User: The target is a DUF1090 domain-containing protein from Erwiniaceae.

Target sequence: MKKTIIAFILISSPLAGIAATDSCKDQLSDISAKTEMAKINGNSAEIARLNIARGKIETYCTDERQATRASDDVNKREIKVKKAELELQEAQHDLAEAKADGRAEKIMKKTHKIEEKKLKLESAKIDLKQAQDDAKRLH

Starting binder sequence: SSDGLSPEVKALKRQMIVDLKGDLAELQGKEAKHKARLARGEREGDSPAMLQSIRDSIQTAKNMIAMVKDKIAAVEADLA

In silico complex, binder last:
Amino acid sequence: MKKTIIAFILISSPLAGIAATDSCKDQLSDISAKTEMAKINGNSAEIARLNIARGKIETYCTDERQATRASDDVNKREIKVKKAELELQEAQHDLAEAKADGRAEKIMKKTHKIEEKKLKLESAKIDLKQAQDDAKRLH
Amino acid sequence: SSDGLSPEVKALKRQMIVDLKGDLAELQGKEAKHKARLARGEREGDSPAMLQSIRDSIQTAKNMIAMVKDKIAAVEADLA
Repeated sequence: MKKTIIAFILISSPLAGIAATDSCKDQLSDISAKTEMAKINGNSAEIARLNIARGKIETYCTDERQATRASDDVNKREIKVKKAELELQEAQHDLAEAKADGRAEKIMKKTHKIEEKKLKLESAKIDLKQAQDDAKRLH
Repeated sequence: SSDGLSPEVKALKRQMIVDLKGDLAELQGKEAKHKARLARGEREGDSPAMLQSIRDSIQTAKNMIAMVKDKIAAVEADLA
């Protein structure tokens, strides 16, 4: 259910290059850079949108909030890595079962699933590293 | 203590708990799935190496469940 009691606006809007865990100072600096590019391009709609975003950052962004978001992001990424590890292990067990059954089509399907899970795990590890680096920059 | 936390940070921490509880439930399901796989492997005579691999997966799930429970408790303490 949608709740409108508190107007909570996520700074992680579609503005490229601004992460929800970036410091308040970095978010404002990034908004300023994007605003200058929009001015050069004559994009008045983008300038207006960026000015609204700037006002919201100036009003609602606090160091405490960004530290909380960064800590949460690291926690989420740690959990995601471990879930991906368990899923890869499950896929490996599924392949072993398919090999025991001797069904070539299942073996091929389970082998492809393992490669999919390996890619997911590597992506999750990259995201965790990025989240850890982002958290260090806030400290 | 939550007395020094803004309403916005309190809402973030409450959402963190909701998300962590969902993660906990998912991990408990994965633990159960691996336990079922272990029981089947024991009945079907899977190799000792395969059975040990499944036991290792169960232990990993248990360790992660404990870690997520600790994270929930820590966030709850922040809100107390």

Advisor: Every structure and binding outcome here is a computational prediction, and none comes from an assay.

User: The first candidate changes the binder's K to N at position 30 and H to N at position 34. What happens?

Advisor: Computed binding goes down, so the starting design remains the incumbent. In its first helix, K30 lies against target L86 and forms a salt bridge with target E87, while H34 rests on target E90. The candidate cannot be placed reliably on the target. Short, neutral asparagines may lack the reach and charge needed here.

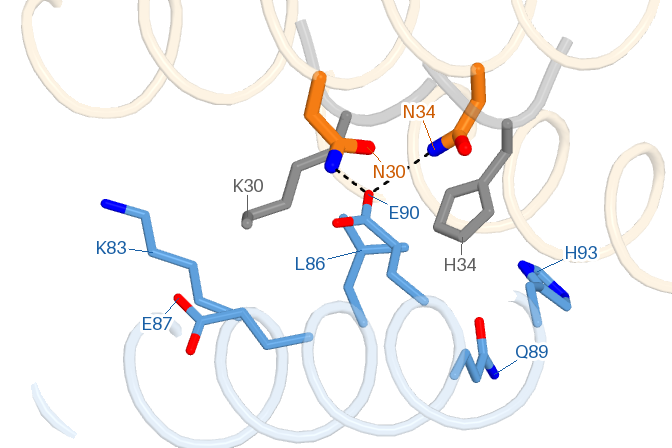
K to N at position 30 and H to N at position 34, with old side chains gray, new ones orange, and target K83, L86, E87, Q89, E90 and H93 blue. Here and below, any dashes link polar atoms that lie close in one sampled model; the text goes by what most predictions agree on, which may be fewer bonds.

User: What about V to K at position 68?

Advisor: This mutation is computed to be unfavorable. Binder V68, on the second helix, makes a hydrophobic contact with target I79. No dependable pose emerges with lysine, but putting a charge against that nonpolar side chain is plausibly costly.

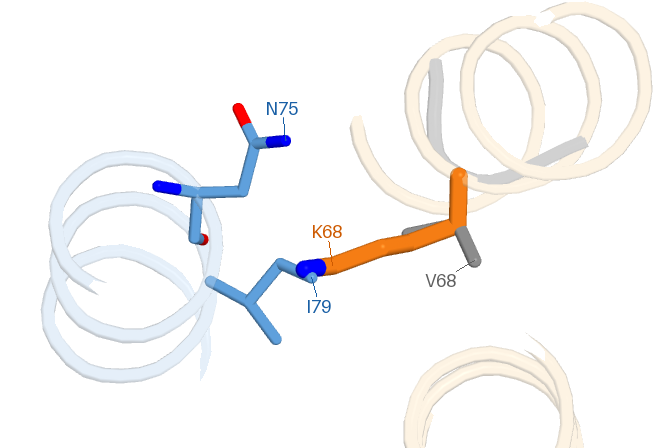
V to K at position 68, overlaid on the incumbent's pose near target N75 and I79.

User: And E to D at position 8 with D to I at position 23?

Advisor: Computed binding goes down sharply. In the incumbent, E8 pairs with target R65, and D23 touches target I79 while bridging to target K83. The candidate's placement is uncertain. Shortening one acid and removing the other could weaken both salt bridges, though the effects cannot be separated.

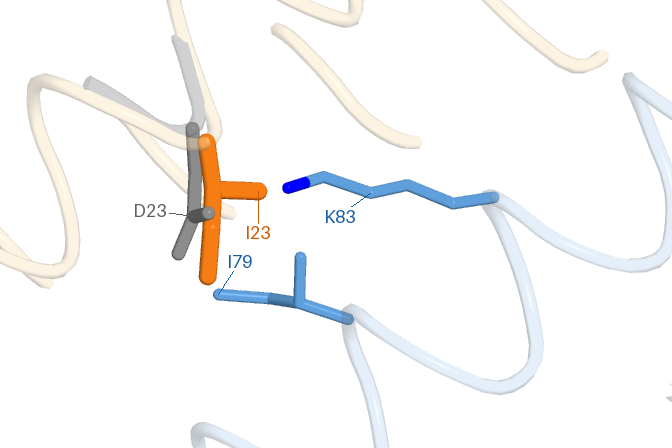
D to I at position 23, overlaid on the incumbent's pose beside target I79 and K83.

User: How do V to K at position 9 and R to Y at position 37 fare?

Advisor: They are computed to be strongly unfavorable. Binder V9 nestles against target E64 and R65, while binder R37 only grazes target H93 and E97. With no trustworthy pose, any explanation is tentative: lysine may repel R65, and tyrosine removes a positive charge near an acidic patch.

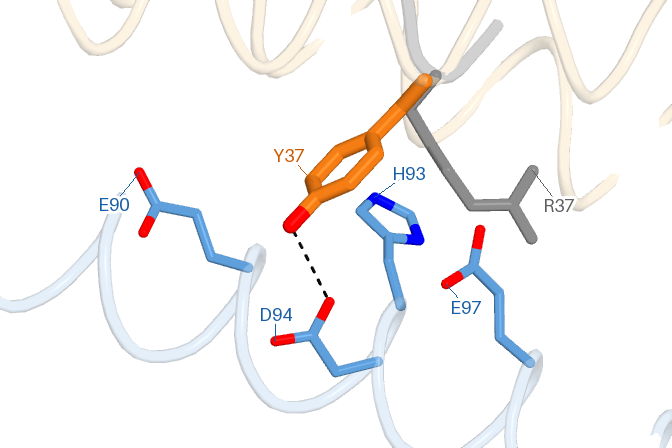
R to Y at position 37, with target E90, H93, D94 and E97.

User: What comes of L to M at position 12 and M to S at position 16?

Advisor: Computed binding goes up, and this candidate becomes the incumbent. Where binder L12 meets target T68, the flexible M12 spreads across target R65, T68 and R69. The small S16 largely gives up M16's contact with target D72.

Elsewhere, binder K30 gains a salt bridge and H34 a hydrogen bond to target E90, and binder M67 reaches target I79. Bridges from binder D19 to target K76 and binder K33 to target E90 disappear. The broader packing of M12 may explain the gain, but neither mutation is tested alone.

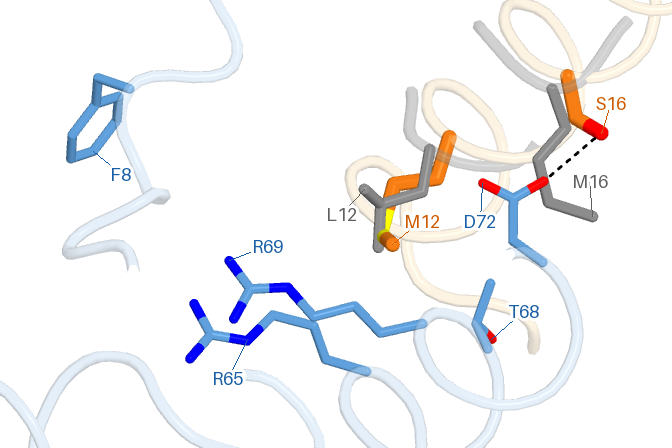
L to M at position 12 and M to S at position 16, near target R65, T68, R69 and D72.

User: On that background, what do L to I at position 5 and E to D at position 26 do?

Advisor: They send computed binding down. Either residue at binder loop position 5 merely brushes target E64, and D26 keeps the salt bridge to target K83. The cost may be indirect: binder K30 switches from target E90 to E87, while binder M64 and M67 lose their packing against target L86 and I79, respectively.

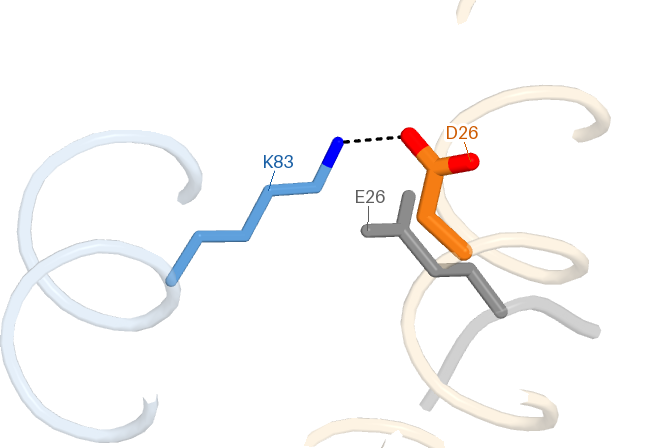
E to D at position 26, beside target K83.

User: Suppose the mutations are E to W at position 8 and K to Q at position 71.

Advisor: Computed binding goes far down. Binder W8 still leans on target R65 but cannot form E8's salt bridge. Binder K71 hydrogen-bonds to target N75, lies along I79 and pairs with E78, whereas Q71 hardly reaches N75 and I79. Losing charge pairs on both binder helices is a likely cause.

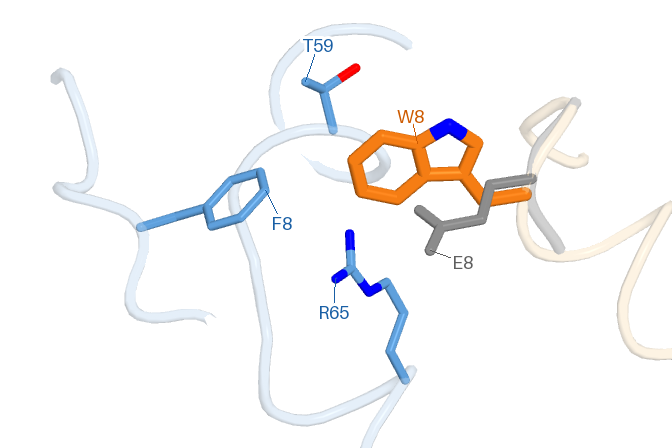
E to W at position 8 near target F8, T59 and R65, with the incumbent overlaid on the candidate's pose.

User: What about S to N at position 6, together with E to D at position 26?

Advisor: The pair is computed to be very unfavorable. Binder S6, in the loop, has a backbone hydrogen bond with target E64, while N6 only skims target T62 and E64. D26 again keeps its bridge to target K83, but binder M64 loses its packing on target K83 and L86. Both candidates carrying D26 fare poorly, which casts suspicion on the shorter acid without isolating it.

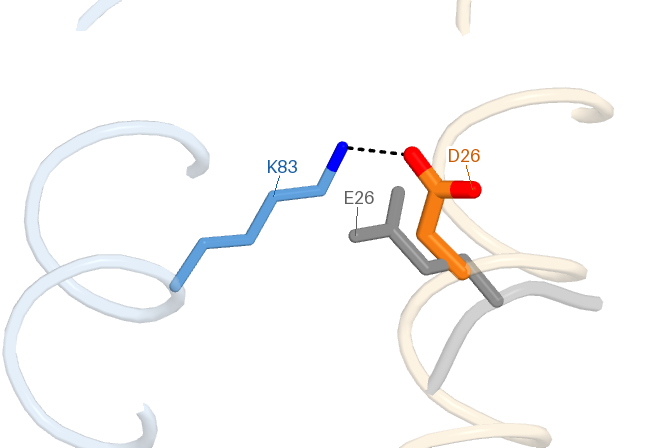
Target K83 with the mutation E to D at position 26.

User: And E to F at position 26 with V to L at position 68?

Advisor: Computed binding goes down steeply. Binder F26 lies against target K83 but gives up the salt bridge, and L68 still touches target I79. Packing is also lost between binder D23 and target K83, binder M64 and target L86, and binder M67 and target I79. The missing charge, the added bulk or both may be responsible.

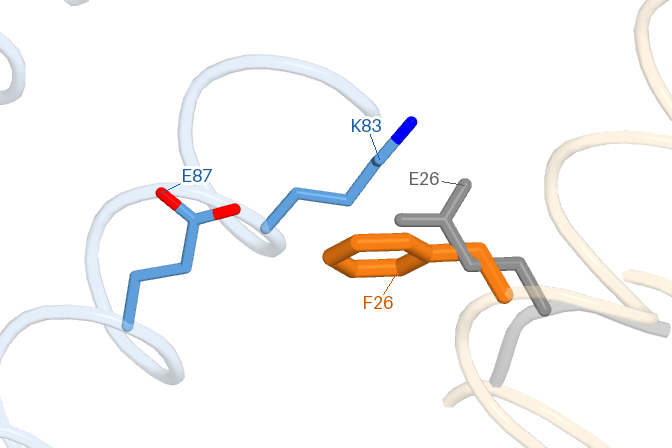
E to F at position 26, with target K83 and E87.

User: What does K to R at position 33 do alone?

Advisor: It is computed to be unfavorable. The incumbent's K33 has only a glancing contact with target E90, and R33 finds no lasting partner on the target. The contacts do not explain the loss.

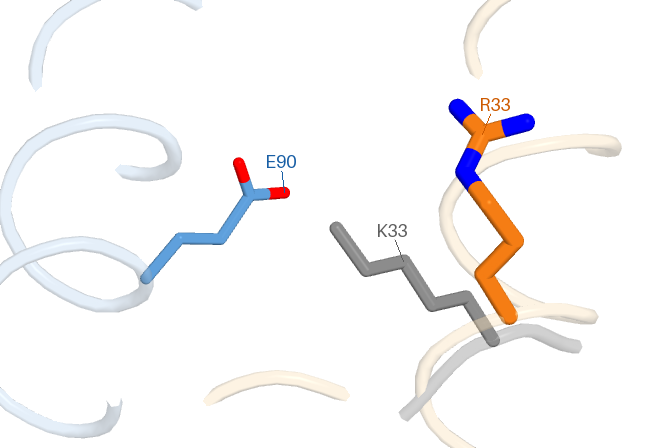
K to R at position 33, near target E90.

User: How about G to S at position 4 and L to V at position 5?

Advisor: Computed binding goes down. Both binder loop positions stay at the fringe of target E64, so nothing local accounts for it. Farther away, binder V9 and K13 gain packing, but binder H34 loses its hydrogen bond to target E90 and binder M64 its hold on target K83 and L86, which may matter more.

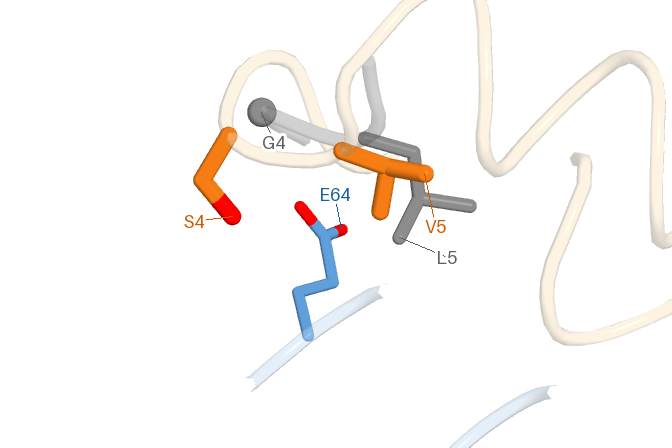
G to S at position 4 and L to V at position 5, beside target E64.

User: What happens with R to K at position 37?

Advisor: The mutation is computed to be favorable, and K37 joins M12 and S16 in the incumbent. Binder R37 rests on target H93 and bridges to target D94 and E97. Lysine keeps both bridges and hydrogen-bonds to H93. Binder S53 also settles against H93 and binder K71 against target E78, although binder D23 and K30 lose some packing. Lysine's smaller charged tip may fit this patch better.

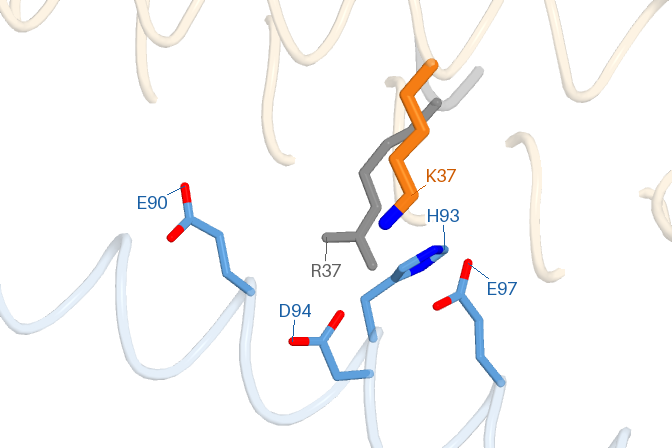
R to K at position 37, among target E90, H93, D94 and E97.

User: And K to F at position 30 with M to I at position 64?

Advisor: Computed binding goes up, and both mutations are carried forward. Binder F30 trades lysine's salt bridge with target E90 for packing against target L86 and E90, while binder K33 takes over the bridge. Binder I64 keeps methionine's contacts with target K82 and L86 but not K83. Flanking L86 with an aromatic ring and a branched side chain plausibly helps, though the credit belongs to the pair.

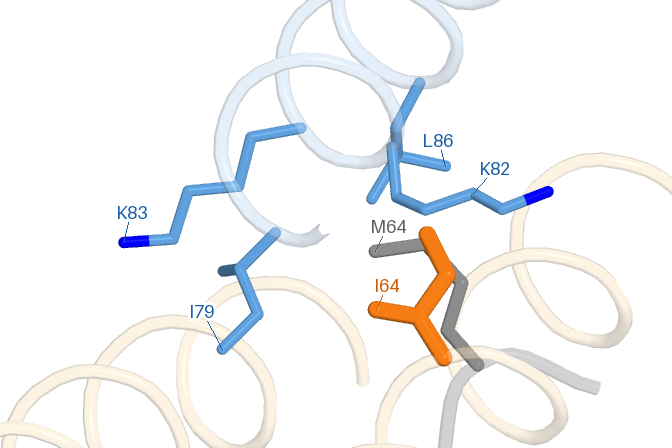
M to I at position 64, with target I79, K82, K83 and L86.

User: What follows from E replacing the lysine, K to E at position 33?

Advisor: Computed binding is essentially unchanged, so the incumbent keeps K33. Binder E33 loses the bridge to target E90 and makes no stable target contact, and binder K37 loses its bridge to target D94. New hydrogen bonds, from binder D56 to target Q89 through the backbone and from binder S57 to E90, may compensate. The K33 bridge appears dispensable.

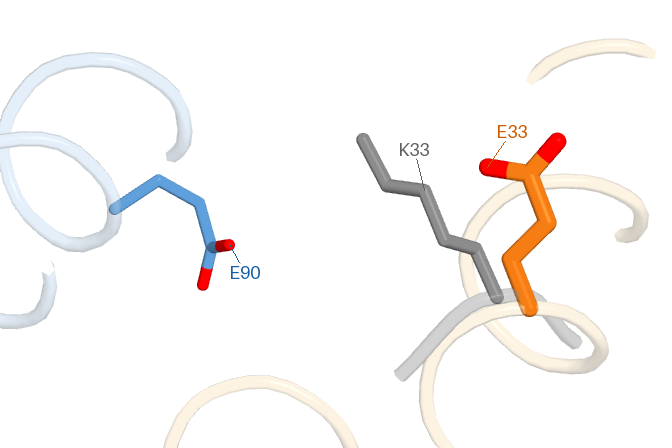
K to E at position 33, near target E90.

User: How do M to S at position 50 and I to W at position 64 compare?

Advisor: They are computed to be highly unfavorable. Binder M50 covers target H93, A96 and E97, and serine holds none of them. W64 retains target K82 and L86 and adds E85, yet binder M67 and K71 lose their packing on target I79. Serine probably leaves a patch uncovered, and the bulky tryptophan may disturb the seating of the second helix.

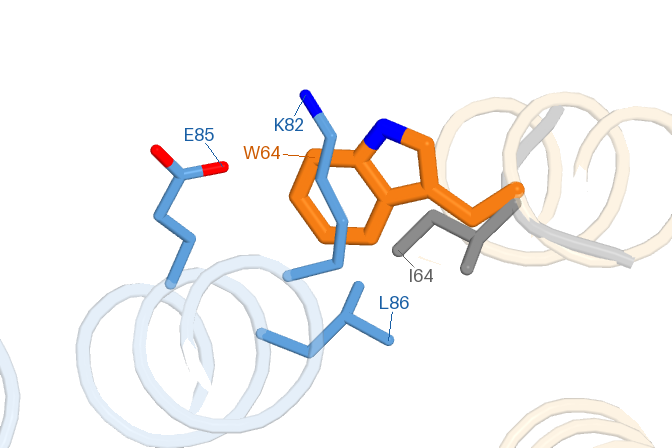
I to W at position 64 near target K82, E85 and L86, with the incumbent overlaid on the candidate's pose.

User: What about K to R at position 37 on this incumbent?

Advisor: Computed binding goes down. Here binder K37 bridges to target D94, and R37 adds contacts with target H93 and E97. However, binder H34 and T60 lose hydrogen bonds to target E90 and Q89, respectively, and binder S53 loses packing on H93, although binder S57 gains a bond to Q89. Arginine seems to gain at its neighbours' expense, consistent with the earlier preference for lysine.

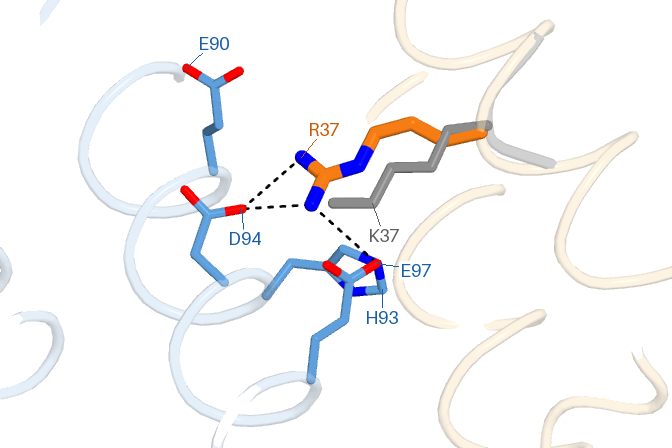
K to R at position 37 near target E90, H93, D94 and E97, with the incumbent overlaid on the candidate's pose.

User: And M to Q at position 12 with L to R at position 27?

Advisor: Computed binding goes down by a wide margin. Binder M12 spans target R65, T68 and R69, and binder L27 sits against target K83. The candidate has no reliable bound arrangement. Glutamine may be too polar to replace methionine, and arginine could repel K83.

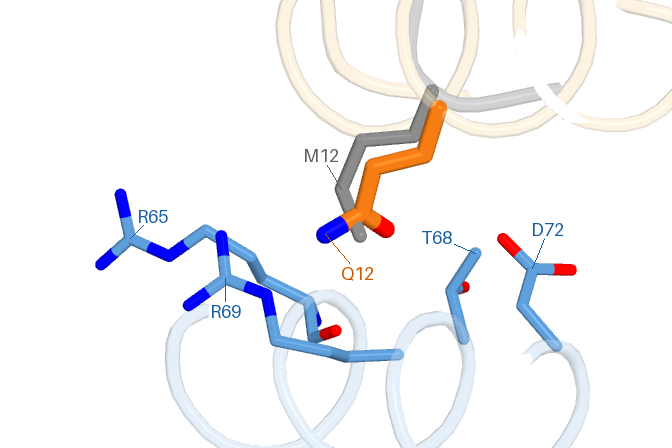
M to Q at position 12, overlaid on the incumbent's pose near target R65, T68, R69 and D72.

User: What do K to R at position 37 and M to L at position 50 give?

Advisor: This combination is computed to be unfavorable, and the incumbent stays. Binder R37 again adds target H93 and E97 to its D94 contact, but L50 reaches only H93, giving up target A96 and E97. Binder F30's packing and H34's hydrogen bond with target E90 also go. Since arginine alone is unfavorable, leucine's share is unclear.

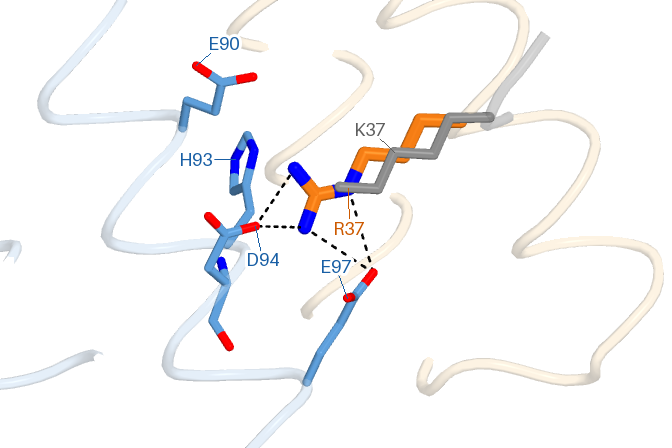
K to R at position 37, with target E90, H93, D94 and E97.

User: Which design ranks highest overall?

Advisor: The incumbent carrying M12, S16, F30, K37 and I64 does. Its computed binding is far above the starting design's, and its interface is predicted with confidence.

Its sequence is: SSDGLSPEVKAMKRQSIVDLKGDLAELQGFEAKHKAKLARGEREGDSPAMLQSIRDSIQTAKNIIAMVKDKIAAVEADLA

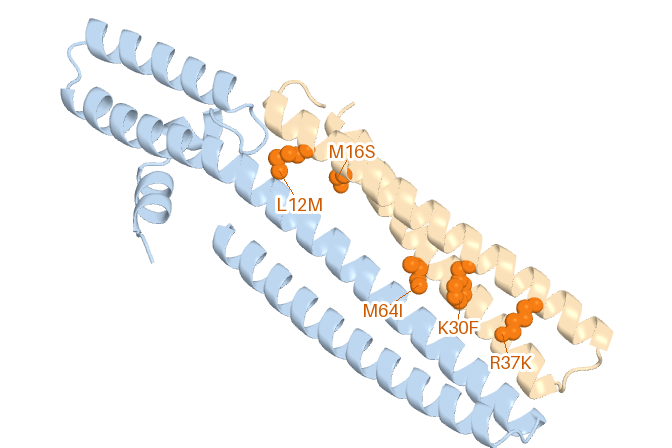
The whole final complex, with the target pale blue, the binder pale orange and side chains that differ from the start as orange spheres.

User: What does this target want from a binder?

Advisor: The predictions favor two helices that match the charges along the target's helical surface. Binder acids E8, D19, D23 and E26 face target R65, K76 and K83, while binder K71 and K37 meet target E78 and D94. Lysine over arginine at position 37 is the best isolated preference, holding in both directions.

They also favor fitted nonpolar side chains on the binder: M12 across target R65, T68 and R69, F30 and I64 around target L86, M67 and V68 on target I79, and M50 over target H93, A96 and E97. Binder H34 adds a hydrogen bond to target E90.

They disfavor lysine at binder position 68 and arginine at 33, although glutamate at 33 is tolerated. Less certainly, because the mutations come in pairs, they argue against shortening or removing the acids at 8, 23 and 26, neutralizing 71, adding positive charge at 9 or 27, making 12 or 50 polar, or putting tryptophan at 64.